# Substitutions in a minibinder for a DUF4296 protein

The target is a DUF4296 domain-containing protein from Bacteroidota.

Target sequence: MCVKFPLKYLLYSIILLLLACGGKDKAAERPAYLMDEDTFISILIELHLADAMIEIEKTPKDSAMIRVAAFQKQTLKSHDVTLLEYEKTFKYYKDNPERFEKLYDKLFQKINILESELNN

Starting binder: MEEVLKELRELYKEYGLSEEAYQAGVEIFKEAAETGNFLEMLAEFISSFFKALSEKGSSSSSIKDALKILKDQLKIFRKFWKAAKQ

Predicted starting complex, target first:
């Protein structure tokens, strides 16, 4: 039971006990669970805009599905988020629509910024 | 609620979309109110509107036009959601 080896094994045991005995480990799960609001809003707008442009360009249906999937993957990568993080955040706002409604002013602000960038 | 649906009809008319396209949009709004699936129904509303534009024929194909349409859709869907929330 008691090891007379280097102190680092004792330190590892203490660290493991702190993780297990820290009680409520919700903090680690919640930060990994929800992405930043501004990031989520940017991703939503970018994905919806891509879908709209693919429709307007009259992309054939089979090519359109491939382009949408590829753009989704690239968009998530450019924001340094995983598909799992995005899906969990999407589900959170799907299940809590009043919380998403509070993000609407940020949605409009982001669209206005994108419009302004096109006029430059 | 009736005021929001009147605004929705005017949006469809502004873009030359059919009464059938408008009625499809109304069904999406009704489903959103019934299910509470605000985020998914918003996505379906956006897709339905741009699909109707594509089927009508090309009237505009710029990203600036798409952003304007998207903004108009977000505005009216928010008004609908606030009205449906009581």
């Amino acid at each position: 039971m008691c090891v007379k080896f280097p102190l680092k094994y004792l330190l590892y045991s203490i660290i493991l006990l702190l993780l297990a005995c820290g009680g409520k480990d919700k903090a680690a799960e919640r930060p990994a669970y929800l992405m930043d609001e501004d990031t989520f809003i940017s991703i939503l707008i970018e994905l919806h805009l891509a879908d709209a442009m693919i429709e307007i360009e009259k992309t054939p249906k089979d090519s359109a599905m491939i382009r949408v999937a590829a753009f989704q993957k690239q968009t998530l990568k450019s924001h340094d988020v995983t598909l799992l993080e995005y899906e969990k955040t999407f589900k959170y706002y799907k299940d809590n629509p009043e919380r998403f409604e509070k993000l609407y002013d940020k949605l409009f602000q982001k669209i206005n910024i994108l419009e302004s960038e096109l006029n430059n | 609620m009736e005021e929001v649906l009147k605004e929705l009809r005017e949006l469809y008319k502004e873009y030359g979309l059919s009464e059938e396209a408008y009625q499809a949009g109304v069904e999406i709004f009704k489903e959103a109110a019934e299910t509470g699936n605000f985020l998914e129904m918003l996505a379906e509303f956006i897709s339905s509107f741009f699909k109707a534009l594509s089927e009508k024929g090309s009237s505009s194909s710029s990203i600036k036009d798409a952003l304007k349409i998207l903004k108009d859709q977000l505005k009216i869907f928010r008004k609908f959601w606030k009205a449906a929330k009581q």

All structures and binding outcomes here are computed, not measured.

1. Q: In the starting baseline, binder L39 packs against target F90, Y93, K94 and F100, and binder F50 against target A52 and I56. Could L39A+F50I weaken the predicted interaction? A: Yes, it likely weakens it greatly, and no reliable pose emerges. Smaller side chains may leave these hydrophobic patches underfilled, though neither substitution can be singled out.

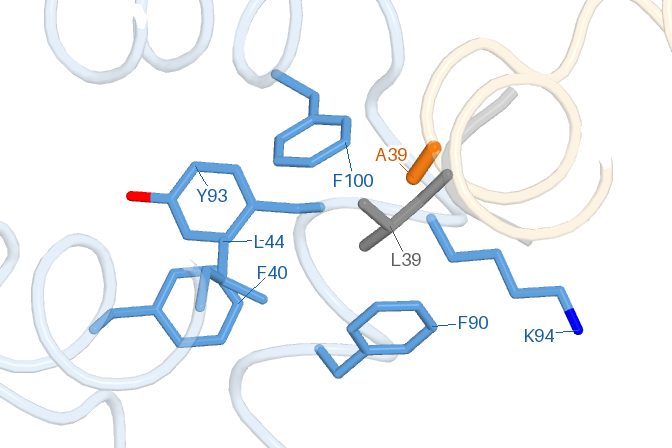
L39A near target F90, Y93, K94 and F100, with the old side chain gray, the new one orange and target residues blue. Each close-up shows one of several predicted models, with close polar atoms joined by dashes; the text counts only contacts that most of the models share.

2. Q: Binder A66, in helix 4, grazes target L49, M53 and I56. Does the A66M variant lose predicted affinity? A: No, predicted affinity is about the same, so the baseline stays. Methionine reaches target A52, M53 and I56, but the extra packing brings no evident benefit.

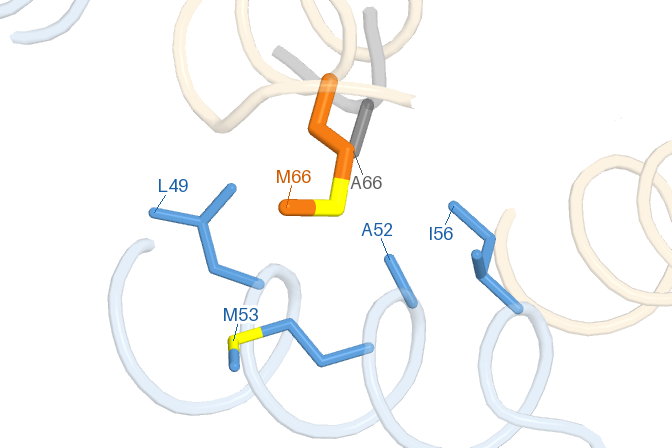
A66M beside target L49, A52, M53 and I56.

3. Q: Binder K85, at the end of helix 4, only brushes target E98. Could you tell me whether K85Y improves predicted affinity? A: No, predicted affinity drops. Tyrosine packs on target E98, while binder L39 loses target Y93. The bulky ring may shift how the binder sits.

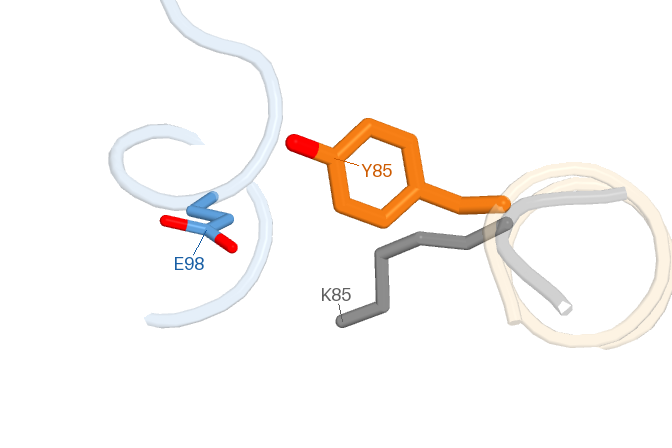
K85Y near target E98, with the old binder laid onto the new pose.

4. Q: Binder S62 grazes target M53, and binder L67 packs against target L49, L114 and E115. Should I expect S62D+L67M to leave binding intact, or change it? A: Expect a large change for the worse. Methionine adds target I111 and L118, and aspartate still only grazes M53. Elsewhere, binder K64 loses its hydrogen bond to target N119, and binder R78 its salt bridge to target E101. Those losses may outweigh the added packing.

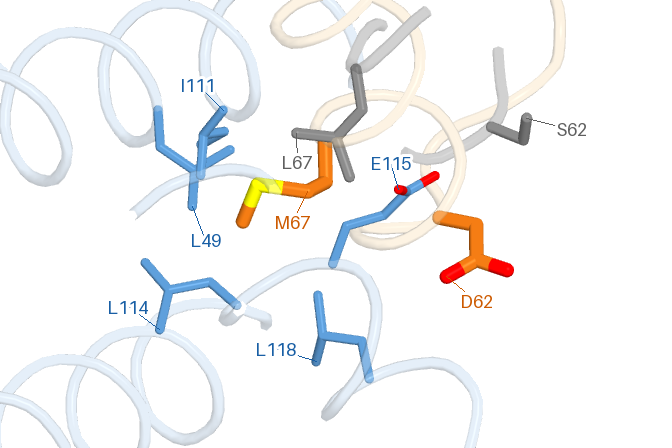
S62D+L67M, with target L49, I111, L114, E115 and L118.

5. Q: Binder G36, in a loop, lies just within reach of target P97, and binder K85 of target E98. Briefly: G36K+K85L and binding? A: The pair is predicted to improve it and becomes the baseline. Binder K36 merely brushes target K94, but leucine packs against target P97, E98 and E101, and binder W81 gains a hydrogen bond to the P97 backbone. Leucine may fit the proline ring and the glutamates' carbon stems, though the two substitutions are not separated here.

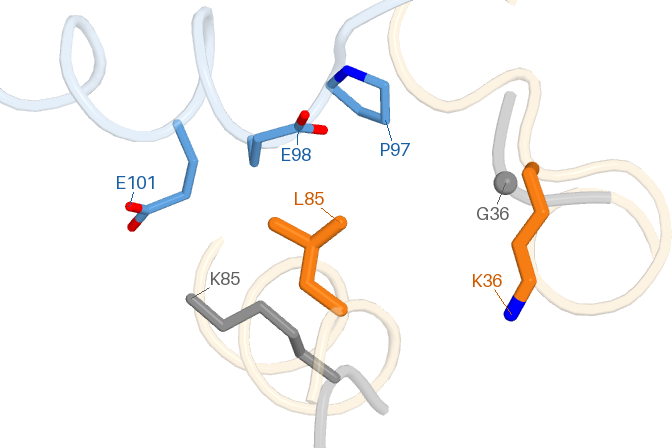
G36K+K85L, with target P97, E98 and E101.

6. Q: Binder A43, in helix 3, has slight contact with target H48, as binder F77 does with target Y104. If we introduced A43F+F77I, should we expect the binder to improve? A: No, expect a steep decline. The new ring packs against target L44, H48 and F90, while isoleucine still only grazes Y104. Binder L67, L74 and W81 each lose an interaction, suggesting that helix 4 sits less well.

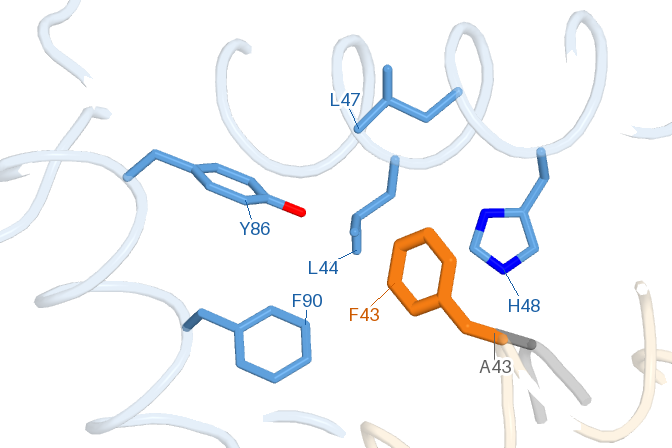
A43F among target L44, L47, H48, Y86 and F90.

7. Q: Binder S54, in helix 3, hydrogen-bonds to the backbone of target E55. Could S54A weaken the predicted interaction? A: Yes, it likely weakens it. Alanine packs against target I56 and K58 and makes a backbone hydrogen bond with K58. It has no hydroxyl, however, and these contacts apparently cannot replace the bond to E55.

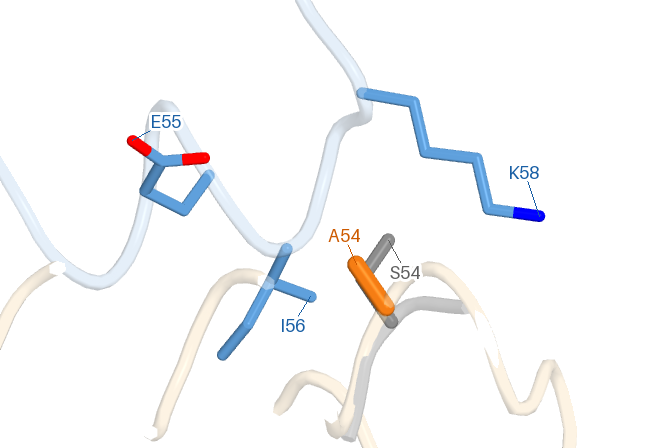
S54A beside target E55, I56 and K58.

8. Q: Binder L85 rests against target P97, E98 and E101. Does the L85M variant lose predicted affinity? A: Yes, the prediction shows a loss. Methionine keeps only E98, and binder W81 loses its bond to the target P97 backbone. With tyrosine also faring poorly here, leucine's branched shape seems to matter beyond hydrophobicity alone.

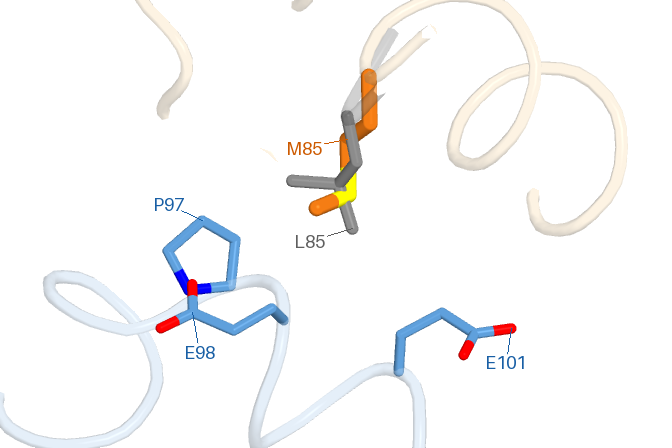
L85M beside target P97, E98 and E101.

9. Q: Binder F77 makes only glancing contact with target Y104. Would you kindly tell me whether F77I alone improves predicted affinity? A: No, predicted affinity drops. Isoleucine grazes Y104 too, so direct contacts don't explain it. As in variant 6, binder L67 loses target I111 and binder W81 its bond to target P97, so the phenylalanine may help position helix 4.

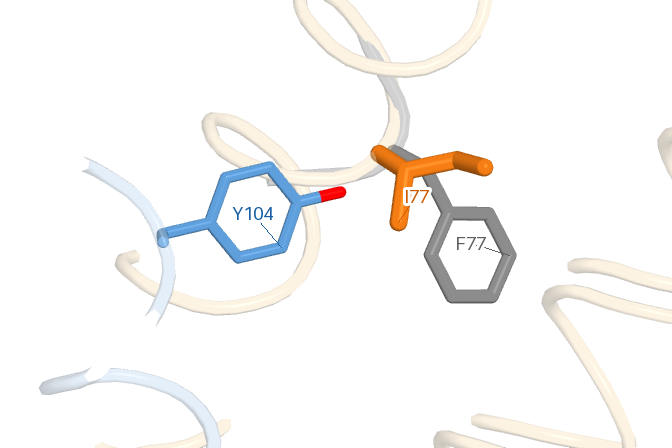
F77I near target Y104.

10. Q: Binder F50 packs against target A52, E55 and I56. Binder K71 lies against target F108 and I111, hydrogen-bonds to N112 and forms a salt bridge with E115. Should I expect F50Y+K71H to preserve binding, or change it? A: Expect a change for the worse. Tyrosine loses I56. Histidine keeps the packing and hydrogen-bonds to E115, but gives up the N112 bond and the salt bridge, probably because it is shorter and mostly uncharged. Either substitution could be responsible.

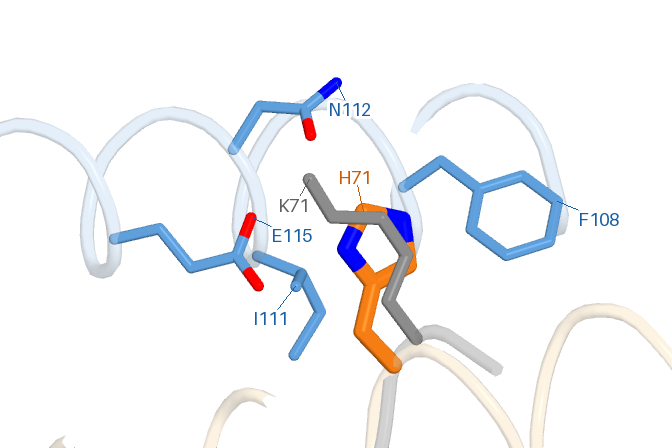
K71H with target F108, I111, N112 and E115.

11. Q: Binder L74, midway along helix 4, packs against target Y104, L107 and F108 and has a backbone hydrogen bond with Y104. Briefly: L74K and binding? A: It is predicted to impair it severely, leaving no dependable pose. The likely cost is burying a charge among hydrophobic side chains.

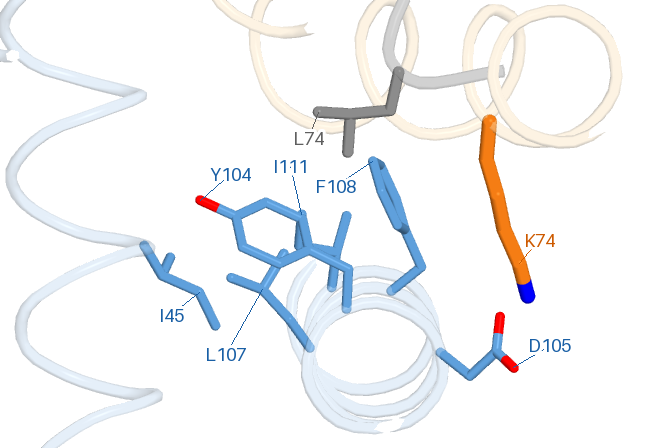
L74K among target I45, Y104, D105, L107, F108 and I111.

12. Q: Binder R78 forms salt bridges with target E101 and D105 and packs against Y104. If we introduced R78Q, should we expect the binder to improve? A: Yes, improvement is expected, and this becomes the baseline. Both salt bridges go, but glutamine hydrogen-bonds to D105, packs against Y104 and F108, and has a backbone hydrogen bond with Y104. A shorter, neutral side chain may fit better where acidic and aromatic residues meet.

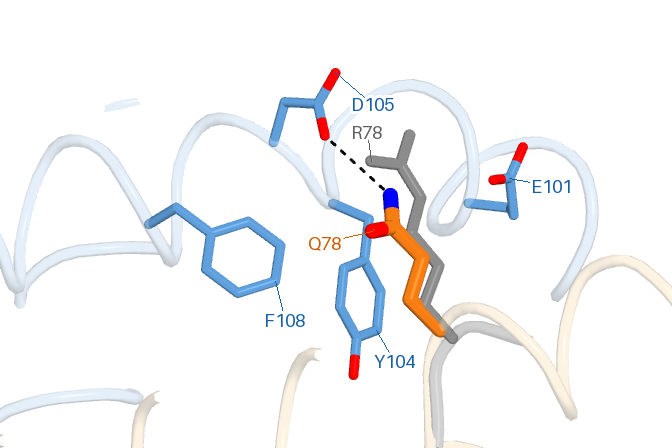
R78Q with target E101, Y104, D105 and F108.

13. Q: Binder W81 covers target P97, F100, E101 and Y104 and hydrogen-bonds to the P97 backbone. Could W81M weaken the predicted interaction? A: Yes, it likely weakens it. Methionine keeps the other three partners but loses P97 entirely, plausibly because it lacks tryptophan's broad ring and NH donor.

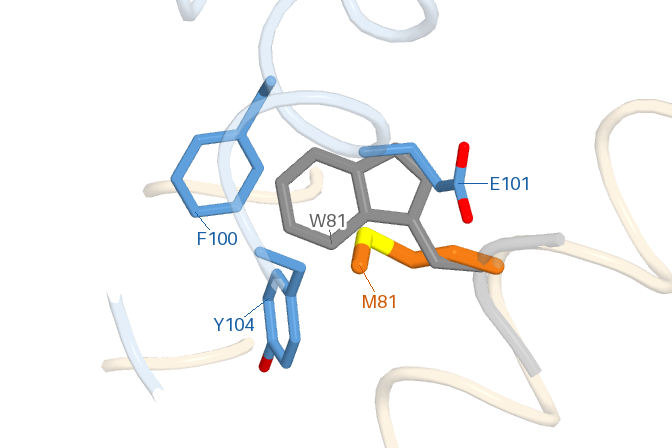
W81M near target F100, E101 and Y104, with the old binder laid onto the new pose.

14. Q: Binder A43 skims target H48, while binder W81 spans target P97, F100, E101 and Y104. Does the A43F+W81M variant lose predicted affinity? A: Yes, the predicted loss is large. Methionine again misses P97, and phenylalanine presses against target L44, L47, H48 and F90. The decline exceeds that of W81M alone, suggesting that the ring crowds the interface.

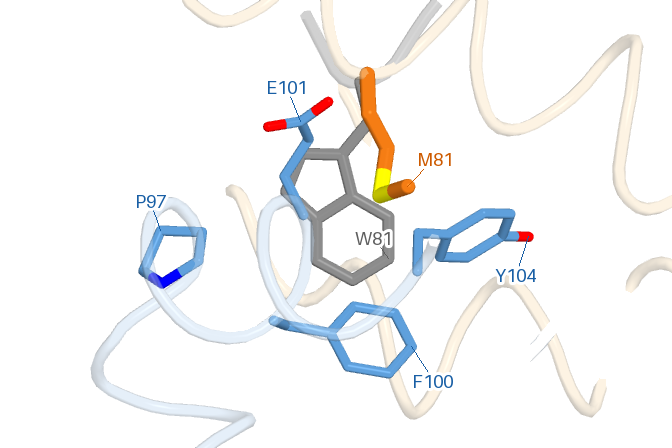
W81M with target P97, F100, E101 and Y104.

15. Q: Binder I46 packs against target H48, which binder A43 only grazes. Could you tell me whether A43F+I46V improves predicted affinity? A: No, predicted affinity drops. Valine keeps H48, and phenylalanine again meets target L44, L47, H48 and F90. Crowding is plausible, as every variant with A43F declines, although it is never tested alone.

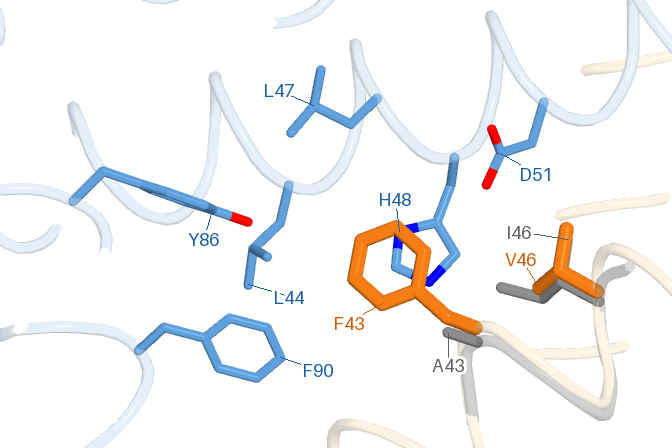
A43F+I46V among target L44, L47, H48, D51, Y86 and F90.

16. Q: Binder L70 packs against target I111, and binder L74 against target Y104, L107 and F108. Should I expect L70V+L74P to leave binding intact, or change it? A: Expect it to become far worse, with no reliable pose. Proline probably disrupts helix 4, and valine may shorten the reach to I111, but their effects cannot be separated.

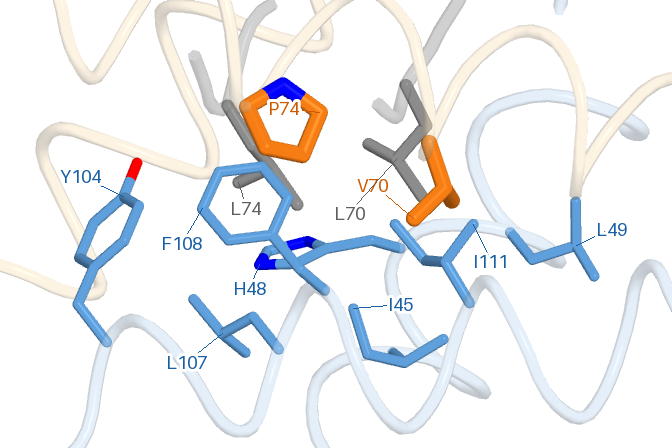
L70V+L74P laid onto the earlier design's pose, with target I45, H48, L49, Y104, L107, F108 and I111.

The best design is variant 12, carrying G36K+R78Q+K85L. It is predicted to bind far better than the starting binder, with a confidently modelled interface.

Final binder: MEEVLKELRELYKEYGLSEEAYQAGVEIFKEAAETKNFLEMLAEFISSFFKALSEKGSSSSSIKDALKILKDQLKIFQKFWKAALQ

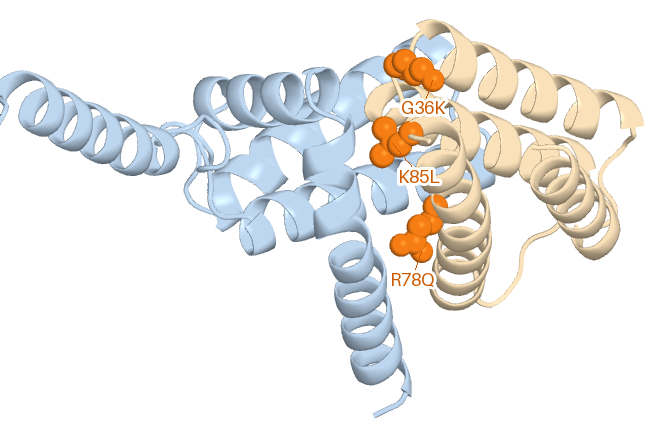
The final complex, with the target pale blue, the binder pale orange and side chains that differ from the start as orange spheres.

The predictions favor a hydrophobic face on binder helix 4: leucine at 74 against target Y104, L107 and F108, tryptophan at 81 over target P97 and F100, and leucine at 85 beside target P97 and E98. Phenylalanine at binder 77 seems to support this face indirectly. Among polar contacts, they favor glutamine at binder 78 for target D105 and serine at binder 54 for the target E55 backbone.

Binder L39, F50, L67 and L70 supply further packing, and binder K71 pairs with target E115. Keeping them looks prudent, though each is changed only alongside another substitution. The predictions argue against a charge at binder 74, and probably against proline there or a bulky ring at binder 43. Extra contacts alone are a poor guide on this target, since several variants gain them with no predicted benefit.